Researcher: The target is a metallo-beta-lactamase domain-containing protein from a Gammaproteobacteria bacterium: MFSGDTTTNDGLWNTLNNKPPFDMLIVEAAFSDADRELSIASRHYCPELLAADLLKLAHRPKIYLTHPKPGDEDTIFTECRAHLSGYDLHRLCAGDSFTL

The starting nanobody, numbered sequentially along its chain, is: EVQLQASGGGFVQPGGSLRLSCAASGYTSSIDMIGWFRQAPGKEREFVSAIGTDGSGTTYYADSVKGRFTISRDNSKNTVYLQMNSLRAEDTATYYCAPMRLLGGFYYNPSSDYWGQGTQVTVSS

The two are predicted to dock like this:
Amino acid sequence: MFSGDTTTNDGLWNTLNNKPPFDMLIVEAAFSDADRELSIASRHYCPELLAADLLKLAHRPKIYLTHPKPGDEDTIFTECRAHLSGYDLHRLCAGDSFTL
Amino acid sequence: EVQLQASGGGFVQPGGSLRLSCAASGYTSSIDMIGWFRQAPGKEREFVSAIGTDGSGTTYYADSVKGRFTISRDNSKNTVYLQMNSLRAEDTATYYCAPMRLLGGFYYNPSSDYWGQGTQVTVSS
């Protein structure tokens, strides 16, 4: 189990499952599976742990992945596609903020 | 409760620029980000860009628009802008802005009732 907050995690998925279907879910996939220990310690996902939690989601929105560790972006996305083969996966880029 | 209205679309030549506006009205305190989405005929809606409303200025971009589009926010006018540069035929679509909510570290779009009317962007020579 990825999270030490199993009760809180289940509450999250129950809440999302009770909402009407939604089009997208943005989630951090910060680490590769090779960095699983860092993923657990920091409470940020690697693809294996993300896939385990997403099994708890009843809806099938588009999944948008963000905040990958620099240098591991392609590895993380490839691993997510492998673990989450039944999902519609997309990548996001973090950008600069501007005030007009 | 909150309504978002997209505007600023039009016809433009490839390589041109447009600036879209998303004006918020009503109560905005329950919105964690405002996102831009687009839909071309016969295609699914896709994410374009989003900006946080929490003062951090956090932004996200789809890979296909990164470096060409810039999202920004004018807090004094409760308005989000999408500056679209170097436009391509593939950017032709109806553009929508919609609220996004944060729950447990995840952002999601609530029901389509919060989506504003779209604005058409057509990139053609």
């Amino acid at each position: 189990m990825f999270s030490g907050d199993t009760t809180t995690n289940d509450g999250l998925w129950n809440t999302l499952n009770n909402k009407p279907p939604f089009d997208m879910l943005i989630v951090e996939a910060a680490f590769s599976d090779a960095d699983r220990e860092l993923s657990i310690a920091s409470r940020h996902y690697c693809p294996e742990l993300l896939a385990a939690d997403l099994l708890k989601l009843a809806h099938r929105p588009k999944i948008y992945l963000t905040h990958p560790k620099p240098g591991d972006e392609d590895t993380i996305f490839t691993e997510c596609r492998a673990h989450l083969s039944g999902y519609d996966l997309h990548r996001l880029c973090a950008g600069d903020s501007f005030t007009l | 409760e909150v309504q978002l209205q997209a505007s600023g679309g039009g016809f433009v030549q490839p390589g041109g620029s447009l600036r879209l506006s998303c004006a918020a009205s009503g109560y905005t305190s329950s919105i964690d980000m405002i996102g831009w989405f687009r839909q071309a005929p016969g295609k699914e809606r896709e994410f374009v860009s989003a900006i946080g409303t929490d003062g951090s200025g956090t932004t996200y971009y789809a890979d296909s628009v990164k470096g060409r589009f810039t999202i920004s926010r004018d807090n004094s006018k409760n308005t989000v802008y999408l500056q679209m540069n170097s436009l391509r035929a593939e950017d032709t679509a109806t553009y929508y802005c919609a609220p996004m909510r944060l729950l447990g570290g995840f952002y999601y779009n609530p029901s389509s009732d919060y989506w504003g009317q779209g604005t058409q962007v057509t990139v053609s020579s």

Modeller: All structures and binding effects here are predictions from computer-built interfaces, not measurements.

Researcher: What does G57M do? This CDR2 glycine has no consistent contact with the target.

Modeller: Predicted affinity is about the same, so the starting design remains the running best. The methionine only grazes target S97, probably too lightly to matter.

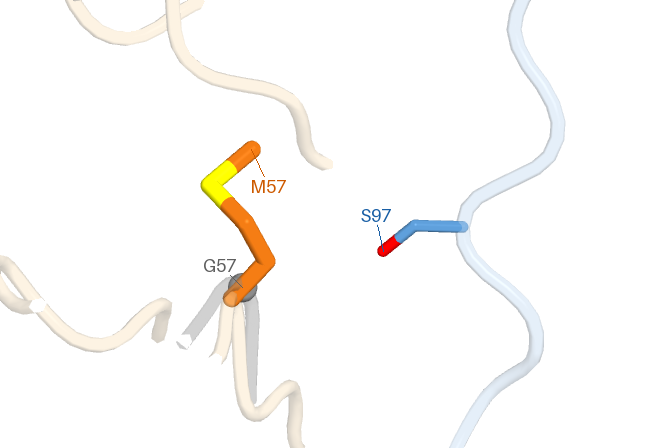
G57M near target S97, with the old residue gray, the new one orange and the target's residues blue. Dashes in these pictures mark polar contacts in a single prediction; the discussion ignores those that don't recur across predictions.

Researcher: And G105T/N109L in CDR3? G105 brushes target I26, while N109 rests against target D23 and M24, hydrogen bonding to both backbones and the D23 side chain.

Modeller: The pair is predicted to improve binding and becomes the running best. T105 still only brushes I26. L109 keeps the packing and forms backbone-to-backbone hydrogen bonds with D23 and M24, while binder S111 gains a bond to D23. That strand-like pairing may explain the gain, though neither substitution is isolated.

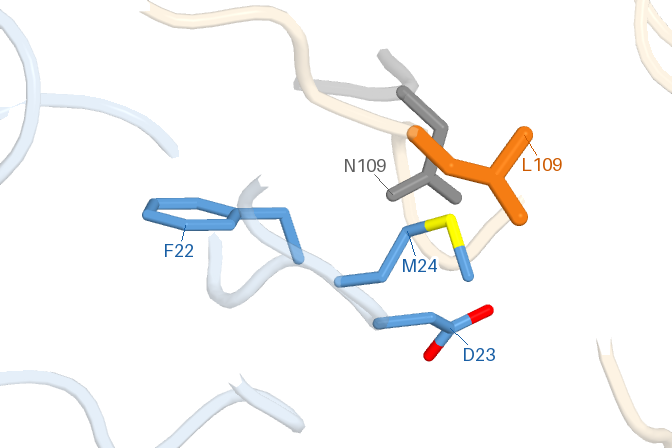
N109L beside target F22, D23 and M24.

Researcher: What about G104A/F106L/L109T/P110M? G104 grazes target L12, and F106 sits against L12, W13, L25, V27 and Y45. L109 pairs with target D23 and M24, and P110 skims F22 and D23.

Modeller: This variant scores below the running best. A104 packs against target L12, but L106 loses Y45 and T109 stops packing against D23. Binder S111 also loses a bond to the target P21 backbone. These losses may outweigh a salt bridge gained between binder R45 and target D23.

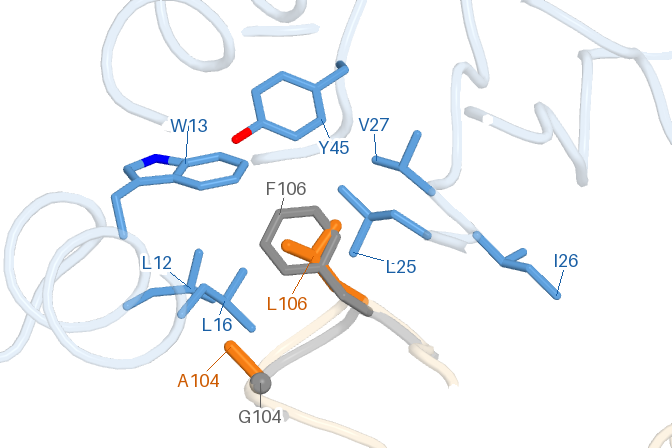
F106L and G104A with target L12, W13, L25, V27 and Y45.

Researcher: How does S56Q/F106V fare? S56 makes no lasting contact, and F106 occupies that largely hydrophobic target patch.

Modeller: It scores level with the running best and is not kept. Q56 grazes target S97, and V106 retains L12, L25 and V27 while giving up W13 and Y45. The aliphatic part of the patch may be what counts.

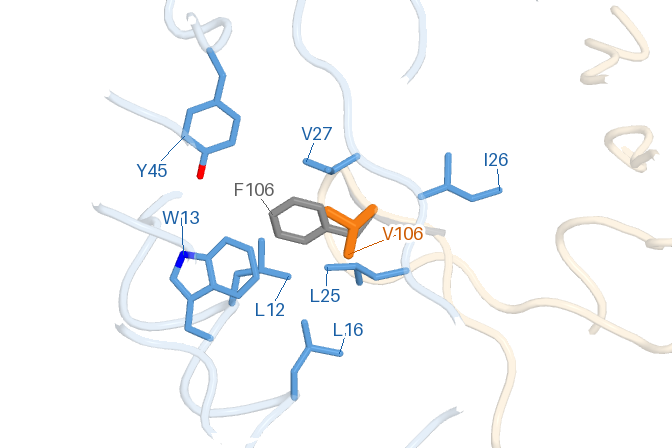
F106V with target L12, W13, L25, V27 and Y45.

Researcher: Take L103S/F106W/Y107R/P110S. L103 lies against target L12, T15 and L16, beside F106 in its patch. Y107 packs and pairs backbones with target I26, and P110 makes only glancing contact.

Modeller: Predicted affinity falls sharply, and the nanobody cannot be placed reliably, so its new contacts are unknown. Putting polar groups and a bulkier ring against a hydrophobic surface is a plausible cause.

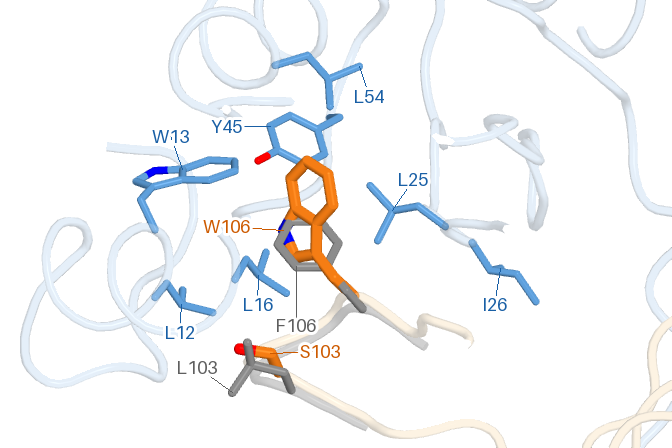
F106W and L103S with target L12, W13, L16 and L25.

Researcher: And Y108I alone? The tyrosine leans on target K19 and F22.

Modeller: It is predicted to impair binding. I108 keeps F22 and exchanges K19 for target L16, while binder L103 loses target L12 and T15. The branched side chain may disturb how its neighbour meets the helix in this version of the loop.

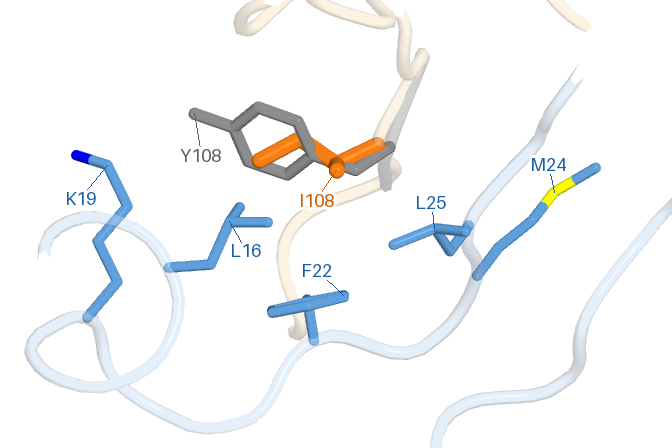
Y108I beside target L16, K19 and F22.

Researcher: What happens with L103V, which shortens the side chain lying against target L12, T15 and L16?

Modeller: Predicted affinity rises substantially, making this the running best. V103 keeps T15 and L16. Elsewhere, binder Y60 gains target I26, binder Y108 gains target L25, and binder S111 pairs backbones with target P21. A smaller residue that is still hydrophobic may let the whole interface settle more snugly.

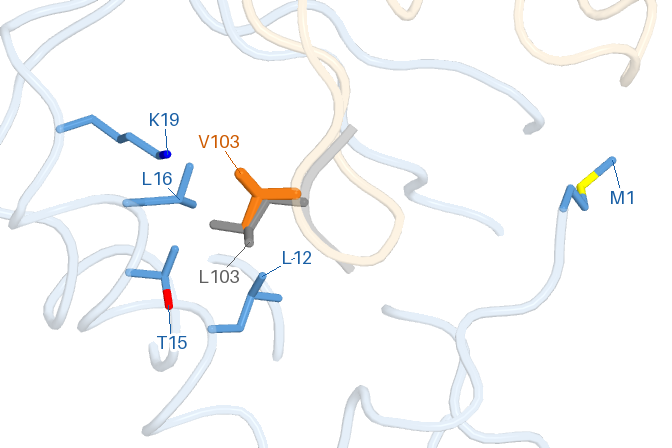
L103V with target L12, T15, L16 and K19.

Researcher: Consider I51A/L109D/S111R/S112H. I51 has no regular contact, and L109 pairs with target D23 and M24. S111 hydrogen bonds to target P21 and D23, and S112 skims D23.

Modeller: It underperforms badly in silico. D109 still bonds to the target backbone but brings a negative charge close to D23. A51, R111 and H112 make no stable contact, and binder Y108 loses target L25. Repulsion and the lost serine bonds probably both contribute.

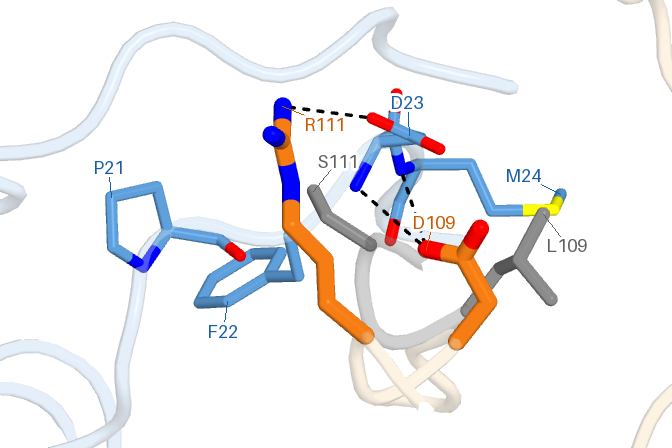
L109D and S111R with target P21, F22, D23 and M24.

Researcher: What of G57K/T59I/F106L/Y108R? G57 lies at the periphery, and T59 bonds to the target G95 backbone. F106 covers target L12, W13, L16, L25 and V27, and Y108 meets K19, F22 and L25.

Modeller: This scores far below the running best, with no dependable binding arrangement. Arginine may be poorly suited to hydrophobic surroundings next to the positive target K19, but its effect cannot be separated from the others.

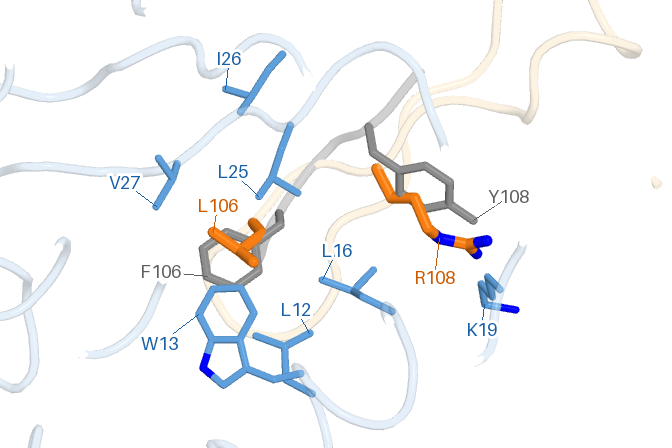
F106L and Y108R with target L12, L16, K19 and L25.

Researcher: And G57E/T105Y/L109V/P110D? G57 has no steady partner, while T105 now packs and hydrogen bonds with target S3. L109 holds target D23 and M24, and P110 brushes P21 through D23.

Modeller: The combination is predicted to diminish binding greatly. E57 finds no partner, Y105 trades S3 for target M1 and F2, and D110 grazes K19 and F22. V109 keeps its backbone bonds but loses D23 packing. Despite some gains elsewhere, binder F47 and M100 lose target M24, and binder Y60 loses target I26, suggesting a poorer seat on that strand.

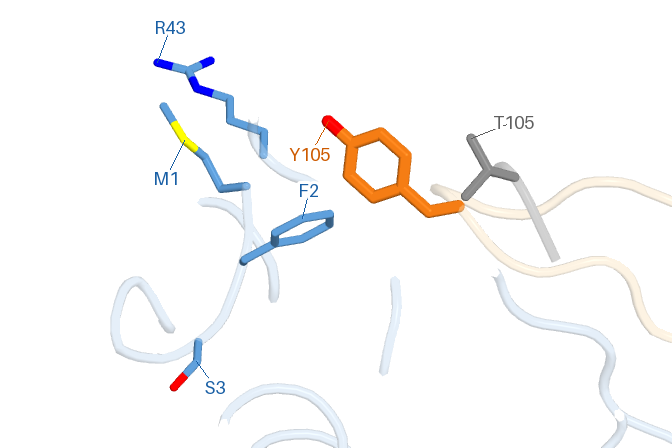
T105Y with target M1, F2 and S3.

Researcher: How about G104H/F106Y/Y108K/L109N? G104 skims target L12, and F106 fills the hydrophobic patch. Y108 rests on target K19, F22 and L25, and L109 on D23 and M24.

Modeller: Predicted affinity falls steeply, and no trustworthy pose emerges. Every substitution introduces a polar or charged group, which may suit this mostly nonpolar surface poorly.

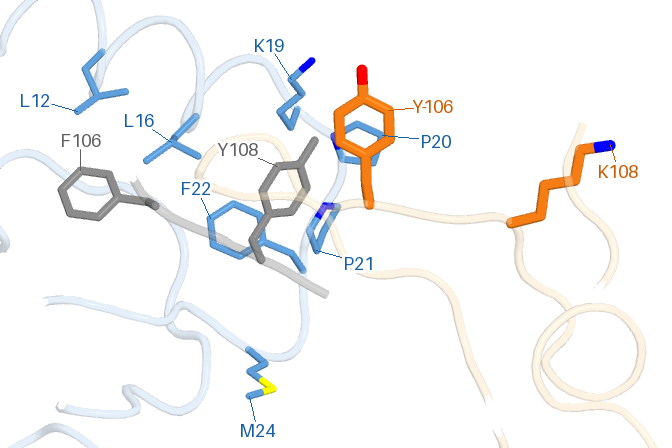
F106Y and Y108K, laid onto the earlier design's pose, with target L12, L16, K19 and F22.

Researcher: What does S30D/T58I/F106V/Y108I give? S30 and T58 lack stable contacts. F106 touches target L12, W13, L16, L25 and V27, and Y108 touches K19, F22 and L25.

Modeller: It outperforms the running best in silico and takes its place. D30 and I58 still lack partners, V106 keeps everything but W13, and I108 holds only F22. Binder M100 gains target I26, and binder V103 gains target K19. Since Y108I alone was unfavourable beside L103, its effect may depend on its neighbours, with smaller branched residues fitting well together. The contacts do not establish which substitution helps.

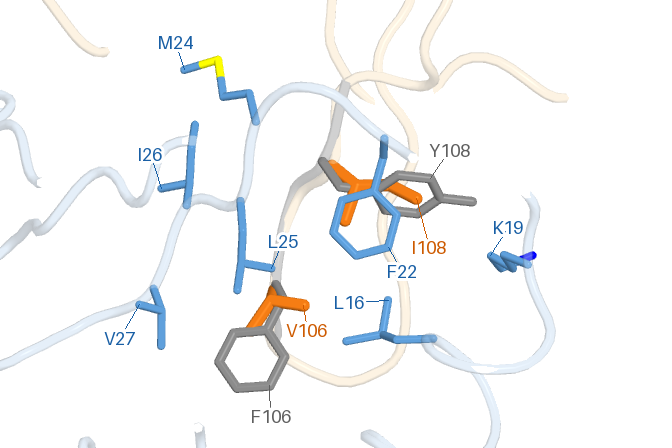
F106V and Y108I with target L16, K19, F22, L25 and V27.

Researcher: And M33Y/G57Q/I108H/L109N? M33 brushes target I26, and G57 brushes D96. I108 sits on target F22, and L109 pairs with D23 and M24.

Modeller: This is predicted to impair binding severely, leaving the pose too uncertain for reading contacts. Making both 108 and 109 polar may weaken the loop's hold, although the other substitutions could contribute.

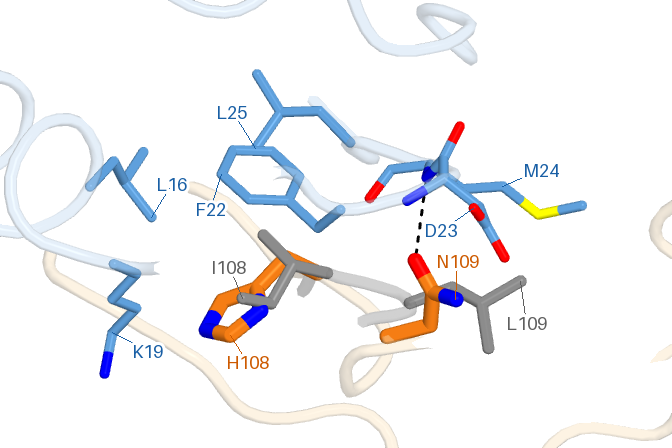
I108H and L109N with target F22, D23 and M24.

Researcher: Consider T59V/I108P/S111N/S112N. T59 pairs backbones with target G95, and I108 contacts F22. S111 bonds to target P21 and D23, and S112 grazes D23.

Modeller: It scores far below the running best. V59 keeps its bond and adds packing on target G95 and D96, P108 meets L16 and F22, and N112 still grazes D23. However, N111 touches D23 without the serine's hydrogen bonds, and binder F47 and M100 lose target M24. Proline restricts the backbone and may distort the loop.

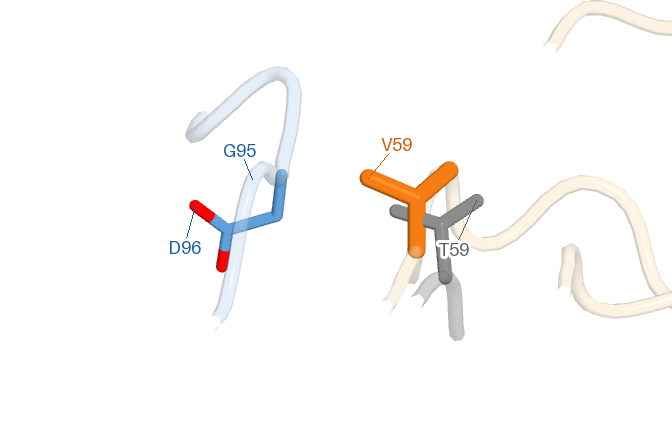
T59V beside target G95 and D96.

Researcher: What does I108T do by itself, where isoleucine rests on target F22?

Modeller: Predicted affinity falls a long way. Threonine still reaches F22, but binder S111 loses its backbone pairing with target P21, and binder Y60 loses target I26. Both side chains are branched, so the loss of hydrophobic bulk is a likely cause.

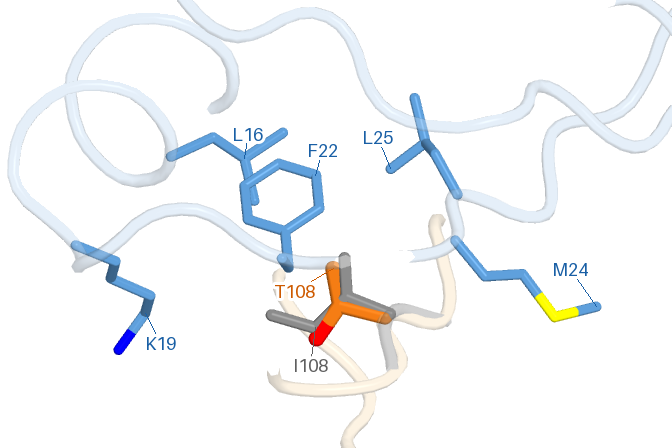
I108T with target L16, K19, F22 and L25.

Researcher: And S111D? The serine hydrogen bonds to the target's P21 backbone and D23 side chain.

Modeller: It is predicted to diminish binding markedly. Aspartate loses those bonds and only skims both residues. Its charged side chain cannot donate a hydrogen bond as serine's hydroxyl does, and D23 probably repels it.

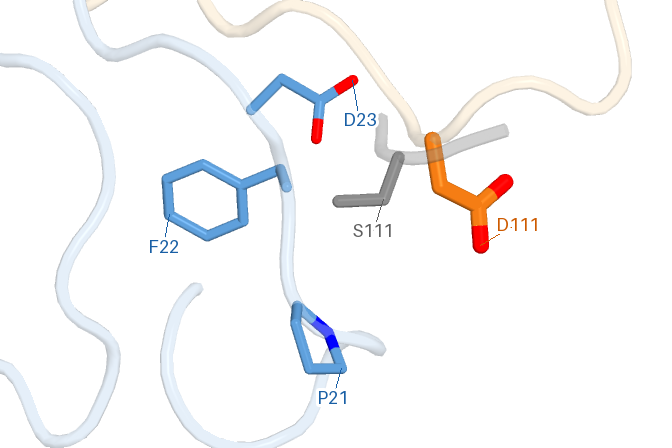
S111D beside target P21, F22 and D23.

Researcher: How does G57T/S111Q compare? G57 brushes target D96, and S111 has those same bonds to P21 and D23.

Modeller: Predicted binding is essentially unchanged, so the running best stays. T57 grazes target S97. Q111 loses the P21 bonds but packs along target P21, F22 and D23 and hydrogen bonds to D23, which may compensate.

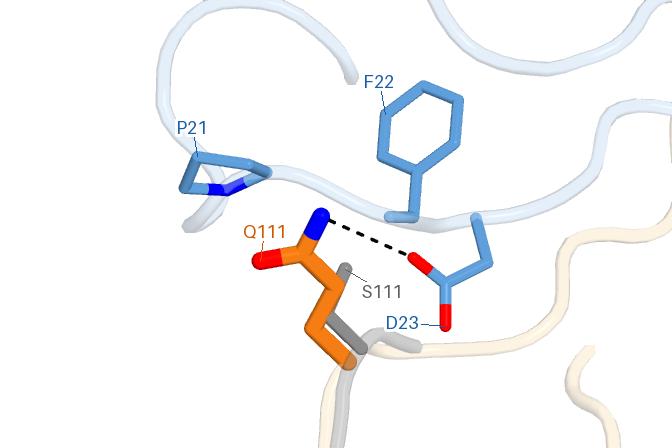
S111Q beside target P21, F22 and D23.

Researcher: Which design is best overall?

Modeller: The one carrying S30D/T58I/L103V/G105T/F106V/Y108I/N109L, which scores far above the start and has a confidently predicted interface: EVQLQASGGGFVQPGGSLRLSCAASGYTSDIDMIGWFRQAPGKEREFVSAIGTDGSGITYYADSVKGRFTISRDNSKNTVYLQMNSLRAEDTATYYCAPMRLVGTVYILPSSDYWGQGTQVTVSS

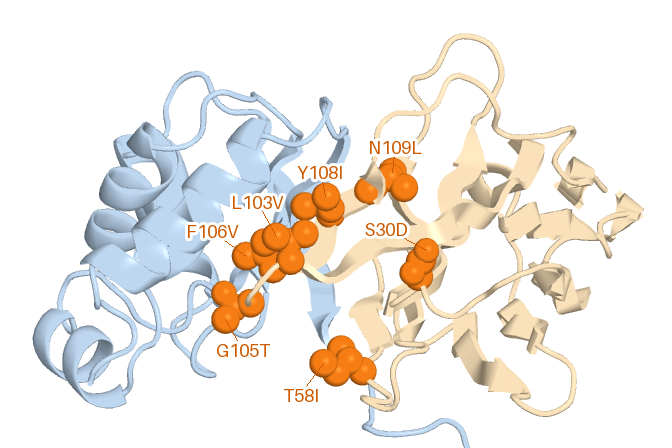
The whole final complex, with the target pale blue, the binder pale orange and side chains that differ from the start as orange spheres.

Researcher: What does this target want from a binder?

Modeller: The predictions favor a CDR3 that combines backbone pairing with hydrophobic packing. Binder Y107 pairs with target I26, L109 with target D23 and M24, and S111 with target P21. Valine suits binder position 103, against target T15, L16 and K19, and suffices at 106, against target L12, L16, L25 and V27. Position 108 needs hydrophobic bulk on target F22, from tyrosine or isoleucine depending on its neighbours. At 111, a neutral side chain that hydrogen bonds to target D23 is favored, such as serine or apparently glutamine.

Around these, binder F37, F47, Y60 and M100 together cover target M24, I26, Y64 and L92. Binder E44 forms a salt bridge with target K62, and binder T59 and Y61 pair with the backbones of target G95 and C93. No variant isolates these positions, so their value is inferred from contacts.

The predictions argue most directly against threonine at 108 and aspartate at 111. Combined substitutions also cast doubt on aspartate at 109, proline or positive charge at 108, and adding several polar groups to the hydrophobic face of CDR3.